# Minibinder variants against a GlxA family transcriptional regulator

The target was a bacterial GlxA family transcriptional regulator.

Target sequence: MTRRQAGKRTQTQNATRRVALVAFPGVQILDVTGPLEVFDQAARCLRERGRRTDAAYTIELLASKSGPITASSGVRLVADRRLREVCGIDTLLVAGGTGTAAAIRDAALVRWLQLMGPRVRRIGSVCSGAFILAEAGLLDGRRATTHWAWCKELAQRYPRVTVDPDPIFVRDGNIYTSAGVTAGMDLALALVEEDHGRELALRVARQLVLFLRRPGGQSQFSAQLAVQAADREPLRELQAWIADHLNRDLSVEALADRVAMSPRNFARVFTREVGVTPARFVEQARVEAARRRLEESAHGVDAIASQCGFGTAESMRRAFLRRLRVAPSAYRHRFASVSPPSLSLH

Starting binder: GESLANKRLNYQLALRMYQNADFQYKFAKGFGYSKKSLKRLERLAKELGRMVDKAYKRGFRMPQKDFRKAYKLFQKEQKAFSRALREKHAS

In silico complex, binder last:
Amino acid sequence: MTRRQAGKRTQTQNATRRVALVAFPGVQILDVTGPLEVFDQAARCLRERGRRTDAAYTIELLASKSGPITASSGVRLVADRRLREVCGIDTLLVAGGTGTAAAIRDAALVRWLQLMGPRVRRIGSVCSGAFILAEAGLLDGRRATTHWAWCKELAQRYPRVTVDPDPIFVRDGNIYTSAGVTAGMDLALALVEEDHGRELALRVARQLVLFLRRPGGQSQFSAQLAVQAADREPLRELQAWIADHLNRDLSVEALADRVAMSPRNFARVFTREVGVTPARFVEQARVEAARRRLEESAHGVDAIASQCGFGTAESMRRAFLRRLRVAPSAYRHRFASVSPPSLSLH
Amino acid sequence: GESLANKRLNYQLALRMYQNADFQYKFAKGFGYSKKSLKRLERLAKELGRMVDKAYKRGFRMPQKDFRKAYKLFQKEQKAFSRALREKHAS
């Protein structure tokens, strides 16, 4: 019986780290491809910096059976190797997906994980892959997480696991568990940071348009839904409408009518929710639109005043002095991105 | 402008609500939930899916009124799953 392979690498961290990910029928494709892309991008970044001629990471897809693996999305994957064909794994990840219930009944897979757990430097799961690690006994006495929808089922089915439902991933010793969907990429970034430092991990995160160690837990989606569903739509739509109709009647009376409120109630609610009076909001929107036109076009000051709902250049000038402390023509002189055909001083 | 961006955000979030509900139903099928619970979860996920399909056909745009309806459906689905989980483990 071979001992768990020690994950100790050379003094320079030049050794190639073998990353293997286990997939199965009904796997979630992002659980597979997301973490692997992070490791591949990290290896590419290190090669491009001239630090090494060999790959910092190699990546492999594993399965218990040969042939195509149909993901839950319908995409077919082909594993690079079967389970029995692999040795020297540094980091072993198990994907999740709707096929997890069948995967925990695959005795060969579960037994293989039991054997590999002490032999790899790091072992982890993405999404419902935690159920597969738990079935192998690898989460017993450990703190773990999974996809938020399944944390209670994980705890009920495996009572010796301490399930924490909020973090997007959990480390407990050499065992890592992450939530679903994109959280596997967050975990992979953390593993890259452990191996090669924060600078590389940040570079990879930027390449993939991700946050390194993003704030918030799994409850962030629920909070985003609640905010988006909040009954503030009439005022949010009104603000957007104002910006698109600056040359219209935007009096408090007209705006209140548009949202079916009395003028007094409208002014009070708008000021409370938006933080400025309706009249000030309209003036700010008109000045901002005029400021952009002064910067980005050669239109005359009189034309811009009409287009933005000031009526006259003098009305616009007063608003500019109140808001920006500079006249429109002086603003254009200092900040225009185009040359106007002739400047008029105001 | 901003209202178009809001309708597109609503679509994206509703799609994610549907995907979560659909995954929850399909995953639950393998874990011995009752037929009654599974039928309810399936129905709620399909209802969310129909709302997402409607927004998709409108060019990935979901009006705020429809988004609030989708959110209420998703809340129902979450409560139905919590109830199903309690019932499964109560005996």

Every structure and binding outcome here came from prediction, not measurement.

## Around the target's Trp150 and Thr98

Round 1 took the starting binder as the template and put phenylalanine in place of Tyr33 and isoleucine in place of Lys65. With these edits, the modelled complex seemed more loosely bound. Tyr33 had hydrogen-bonded to the target's Glu153 through a hydroxyl that phenylalanine lacks, while Lys65 had made no consistent contact. The variant could not be placed reliably on the target, leaving the cause uncertain, and it was dropped.

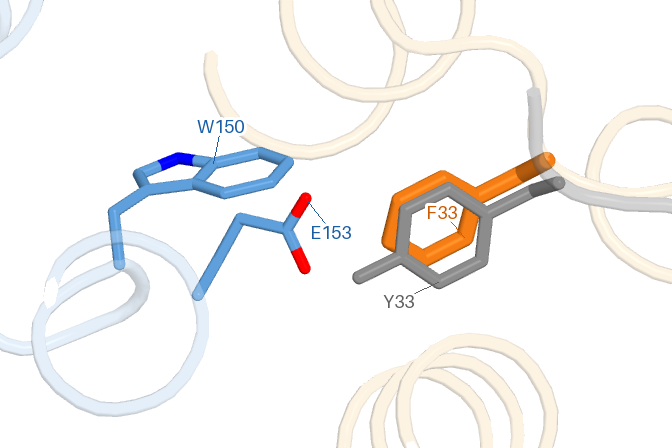
Phenylalanine in place of Tyr33 beside the target's Trp150 and Glu153, with the old side chain gray, the new one orange and target residues blue. Dashes in these pictures mark polar contacts in a single prediction; the text follows the consensus of the predictions, so the two can differ.

When round 2 put asparagine in place of Gln24 and leucine in place of Phe81, predicted affinity rose. Gln24 had rested against the target's Ala149 and Trp150; the shorter asparagine left Ala149 but added a hydrogen bond to Trp150. Leu81 kept its predecessor's contact with that tryptophan, and the binder's Asn20 lost a hydrogen bond to the target's His147. The new bond may have helped, though neither edit was tested alone. Both entered the template.

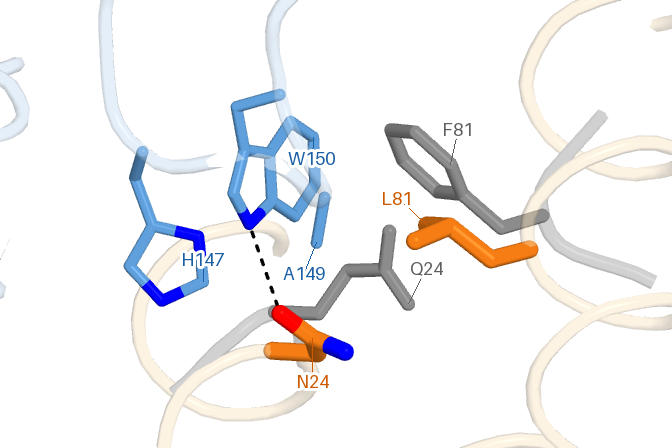
Asparagine in place of Gln24 and leucine in place of Phe81, with the target's His147, Ala149 and Trp150.

Round 3, glutamine in place of Phe23 and leucine in place of Phe67, registered a fall in predicted affinity. The Phe23 ring had covered the target's Gly97, Thr98 and His147, whereas glutamine only grazed Thr98. Leu67 still met the target's Gln228 and Ala229 but missed Leu225. The lost packing probably outweighed the return of the bond from the binder's Asn20 to the target's His147, and the template stood.

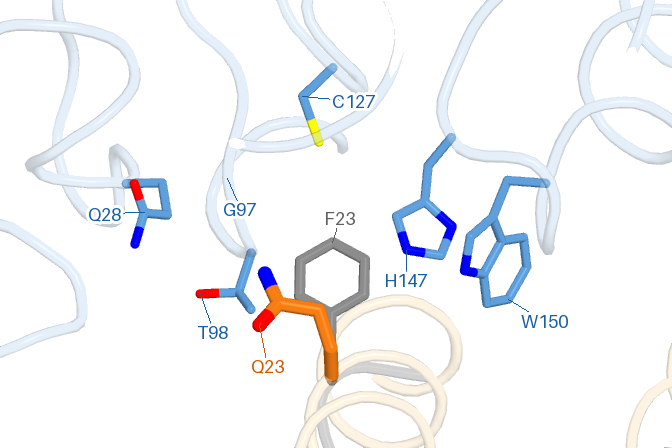
Glutamine in place of Phe23, with the target's Gly97, Thr98, Cys127 and His147.

With phenylalanine in place of Leu9 and valine in place of Ala28, the round 4 complex was predicted to be looser. Each position kept its target partner, Gln228 and Trp150 respectively. However, the binder's Leu13, Phe23 and Tyr33 lost contact with the target's Gln224, His147 and Trp150, in that order, suggesting that added bulk disturbed the fit. Neither edit was kept.

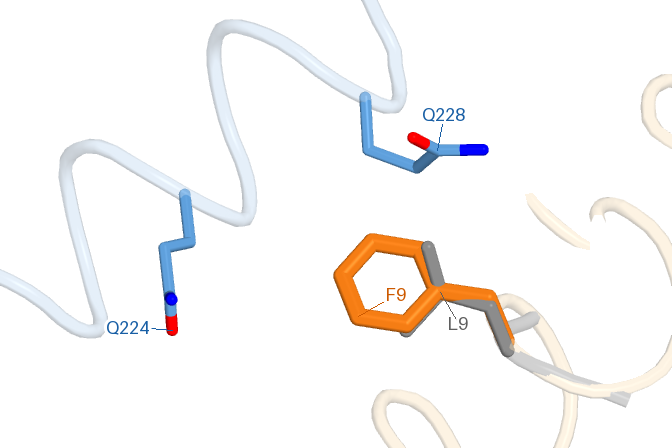
Phenylalanine in place of Leu9, with the target's Gln224 and Gln228.

When round 5 introduced methionine in place of Ala28 and lysine in place of Leu85, computed affinity fell. Met28 remained on the target's Trp150. Leu85 had lain along the target helix bearing Lys152, Glu153 and Gln156; lysine instead touched the target's Trp150 and hydrogen-bonded to the Ala149 backbone. Either lost helix packing or crowding at binder position 28 could explain the result, and the pair was set aside.

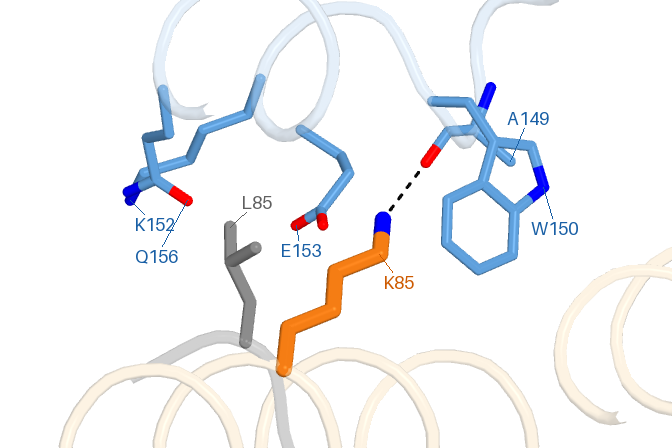
Lysine in place of Leu85, with the target's Ala149, Trp150, Lys152, Glu153 and Gln156.

## Polar contacts across the interface

Round 6 tried serine in place of Phe23 and valine in place of Arg68, and the affinity prediction came back lower. The small, polar serine only brushed the target's Thr98, giving up the ring's contacts with Gly97 and His147. Val68 still touched the target's Ala229 but could not reproduce arginine's hydrogen bonds to the backbone of Ala229 and Ala230. The resemblance to round 3 pointed toward the missing ring without isolating it. The template was unchanged.

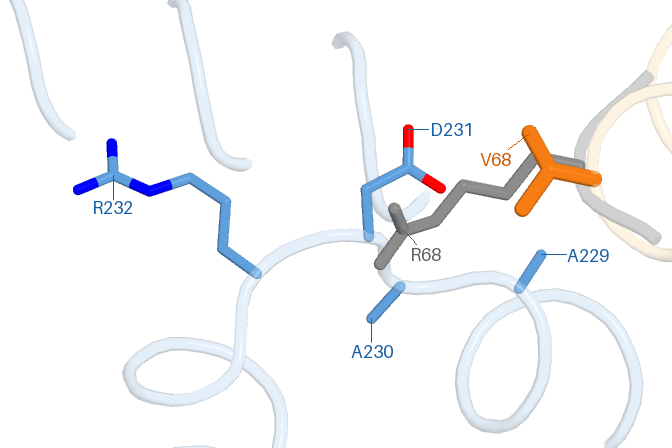
Valine in place of Arg68, with the target's Ala229, Ala230, Asp231 and Arg232.

With leucine in place of Asn20 and arginine in place of Tyr33 in round 7, the modelled complex seemed less tightly bound. Leu20 exchanged a hydrogen bond and packing at the target's Trp148 for contact with His147. Arg33 formed a salt bridge with the target's Glu153 but lacked tyrosine's contact with Trp150, and the binder's Lys88 lost its own bridge to that glutamate. The new charge pair may therefore have merely displaced an existing one. Both edits were discarded.

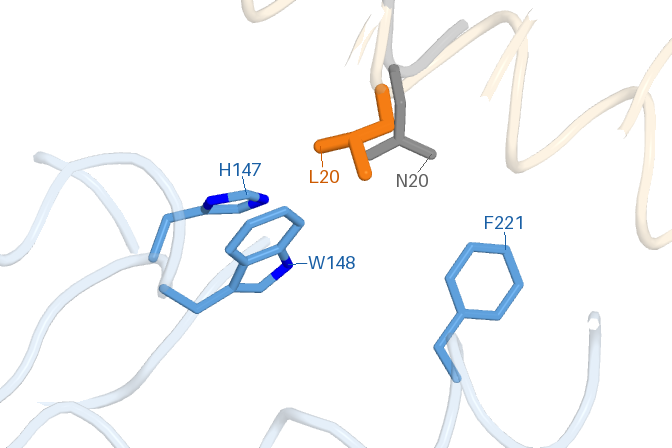
Leucine in place of Asn20, with the target's His147, Trp148 and Phe221.

When round 8 put leucine in place of Asn6 and tyrosine in place of Gln78, predicted affinity held about level. Leu6 gave up asparagine's hydrogen bond to the target's Gln228 and scarcely reached it, while Tyr78 lay against the target's Trp148 as glutamine had. Both positions appeared tolerant, unless opposing effects cancelled. The template stayed as it was.

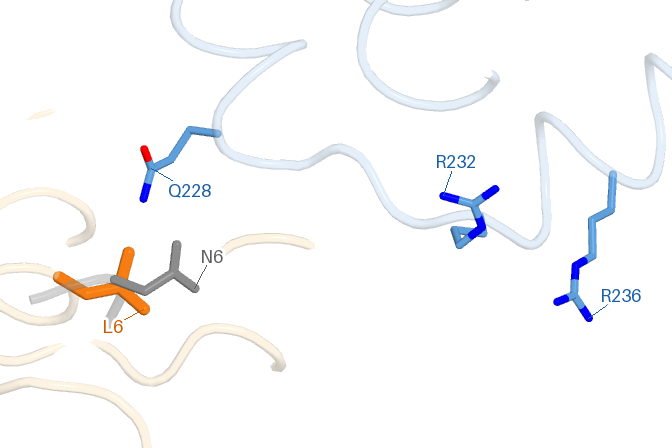
Leucine in place of Asn6, with the target's Gln228, Arg232 and Arg236.

## Nonpolar patches at the target's Leu225 and Trp150

Round 9, glutamine in place of Met17 and leucine in place of Phe67, showed a drop in computed affinity. Met17 had packed against the target's Phe221 and Leu225, and Phe67 against its Leu225, Gln228 and Ala229. Neither replacement maintained a contact, and the binder's Asn10 and Gln64 lost their hydrogen bonds to the target's Gln228. Nonpolar packing here plausibly held the neighboring polar groups in position. The edits were not retained.

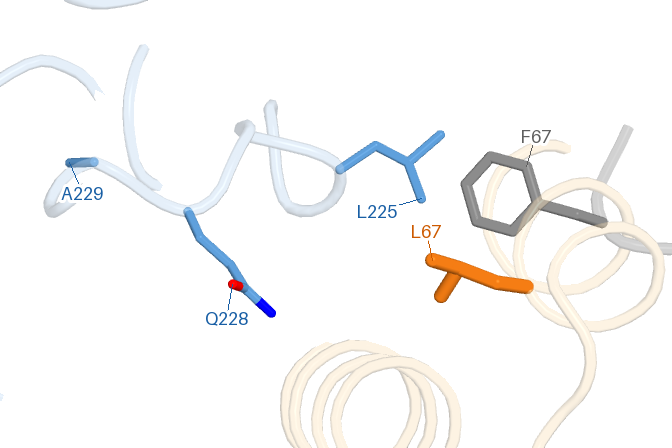
Leucine in place of Phe67, with the target's Leu225, Gln228 and Ala229.

With methionine in place of Phe27, the round 10 complex was predicted to be more tightly bound. Methionine kept the contacts with the target's Thr100, Ser128 and Trp150 but not Phe131. The binder's Phe31 gained the target's Trp150 while leaving Ile104, and some other packing was lost. A flexible nonpolar chain may fit this spot better than a rigid ring, although the contacts alone did not explain the gain. Met27 joined the template.

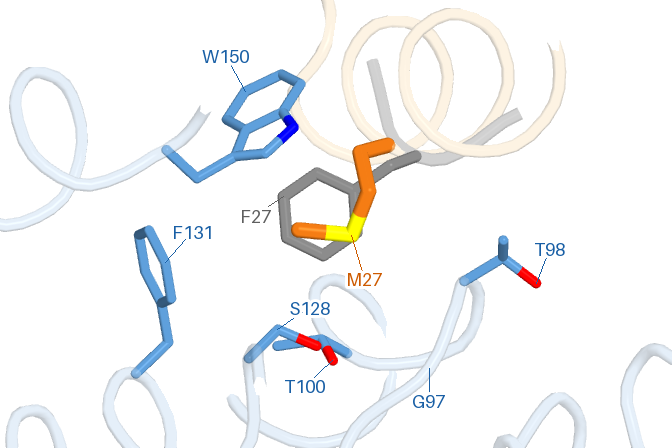
Methionine in place of Phe27, with the target's Thr100, Ser128, Phe131 and Trp150.

When round 11 brought in tyrosine in place of Arg68 and valine in place of Gln78, expected affinity was about the same. Tyr68 touched the target's Asp231 without arginine's salt bridge to it or hydrogen bond to the Ala229 backbone. Val78 stayed against the target's Trp148. Arginine's polar contacts apparently added little, perhaps because water competes for such groups. Neither edit was adopted.

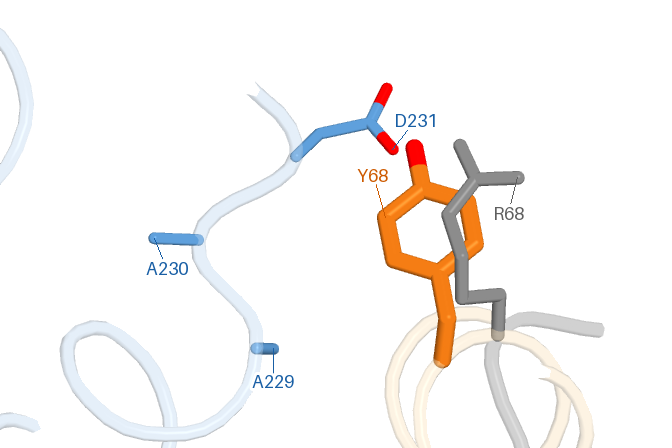
Tyrosine in place of Arg68, with the target's Ala229, Ala230 and Asp231.

Round 12 tested asparagine in place of both Phe23 and Met27, and the affinity prediction went down. Asn23 retained only the target's Thr98. Asn27 touched the target's Thr98 and Trp150 but no longer Thr100 or Ser128. Short amides probably filled this surface poorly, and they are costly to bury without hydrogen-bond partners. The template kept Phe23 and Met27.

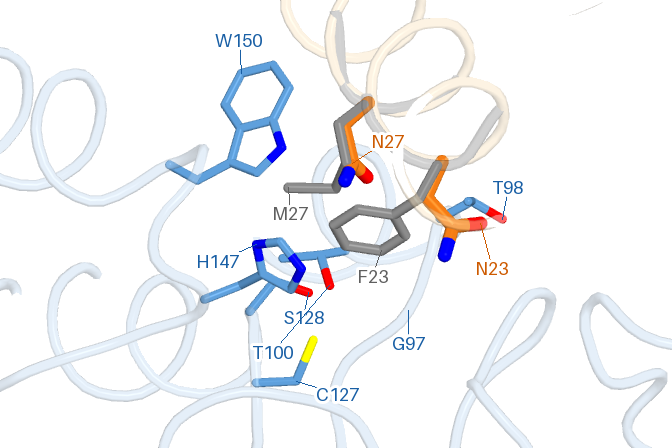
Asparagine in place of Phe23 and Met27, with the target's Gly97, Thr98, Thr100, Ser128, His147 and Trp150.

With alanine in place of Met27 in round 13, the computed complex seemed more loosely bound. Alanine reached the target's Trp150 but fell short of Thr100 and Ser128, and a salt bridge gained elsewhere came with the loss of another. As a lone edit, it suggested that binder position 27 needed length as well as nonpolar character. Methionine stayed.

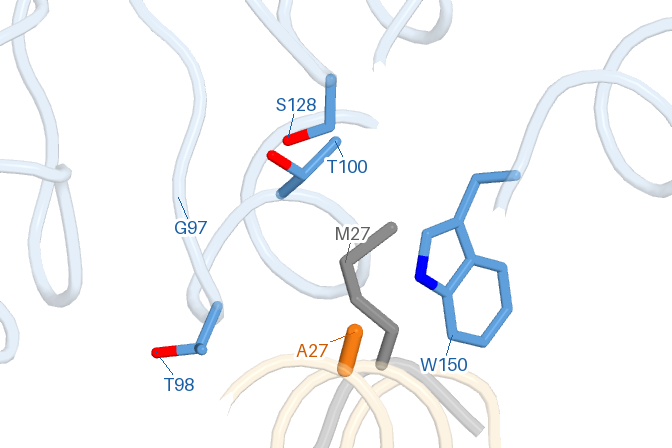
Alanine in place of Met27, with the target's Thr100, Ser128 and Trp150.

## The target's Trp150 loop and adjoining helix

When round 14 put glycine in place of Ala28, predicted affinity roughly held. Glycine kept little of alanine's contact with the target's Trp150, while the binder's Phe23 gained contact with that ring. The methyl group thus seemed dispensable, but the template retained alanine.

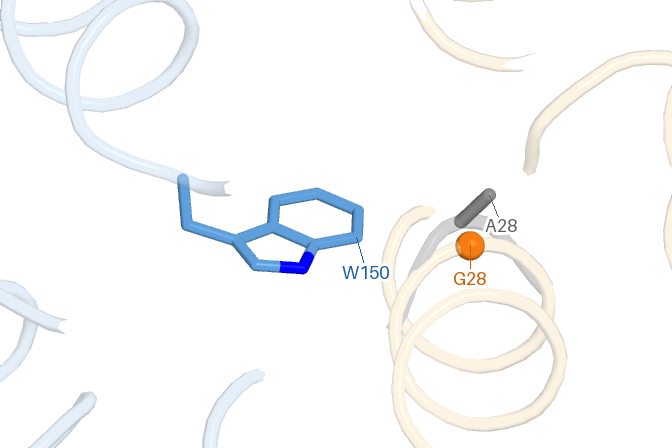
Glycine in place of Ala28, with the target's Trp150.

Round 15, isoleucine in place of Leu85 and tyrosine in place of Lys88, registered a rise in predicted affinity. In this template Leu85 had touched only the target's Glu153, and isoleucine reached Lys152 as well. Lys88 had sat near the target's Arg157, also positive, which the neutral tyrosine just skimmed. The binder's Asn24 also regained packing against the target's Trp150. Broader packing, relief of repulsion or both could account for the gain, and the edits were carried forward together.

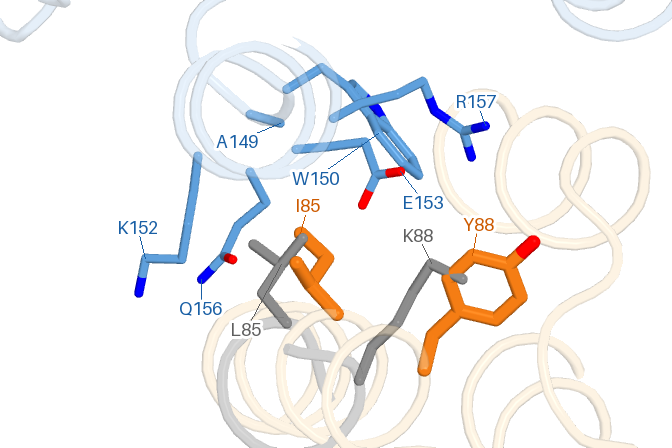
Isoleucine in place of Leu85 and tyrosine in place of Lys88, with the target's Lys152, Glu153, Gln156 and Arg157.

## The whole interface

The round 15 variant was the best overall and was predicted to bind far better than the start. It carried Asn24, Met27, Leu81, Ile85 and Tyr88.

Final binder: GESLANKRLNYQLALRMYQNADFNYKMAKGFGYSKKSLKRLERLAKELGRMVDKAYKRGFRMPQKDFRKAYKLFQKEQKALSRAIREYHAS

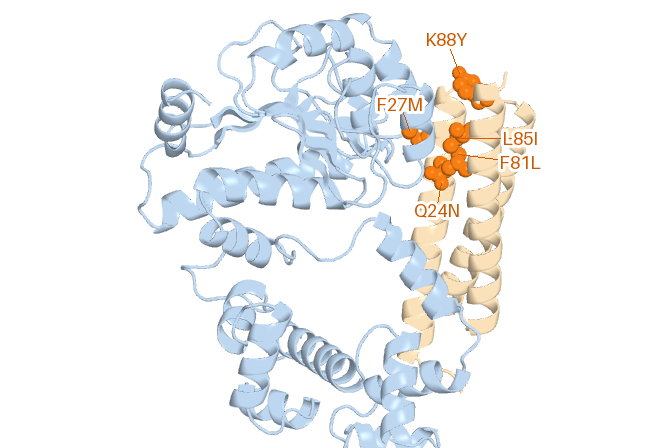
The final complex, with the target pale blue, the binder pale orange and side chains that differ from the start as orange spheres.

The predictions favored a binder that surrounded the target's Trp150 and covered the surface beside it. On the binder, that meant an aromatic ring at 23, a long, flexible nonpolar chain at 27, and a tyrosine at 33 able both to pack and to hydrogen-bond. A short amide at 24 with leucine at 81 was favored as a pair, as was isoleucine at 85 with an uncharged tyrosine at 88. Against the target helix from Phe221 to Ala229, the models preferred the binder's nonpolar Met17 and Phe67. The binder's Leu13, Tyr71 and Phe74 also packed there but were never varied.

Binder positions 6, 68 and 78 looked tolerant. The predictions argued against small or polar residues at 23 and 27 and, on the evidence of paired edits only, against extra bulk at 28 or a positive charge at 33 or 85.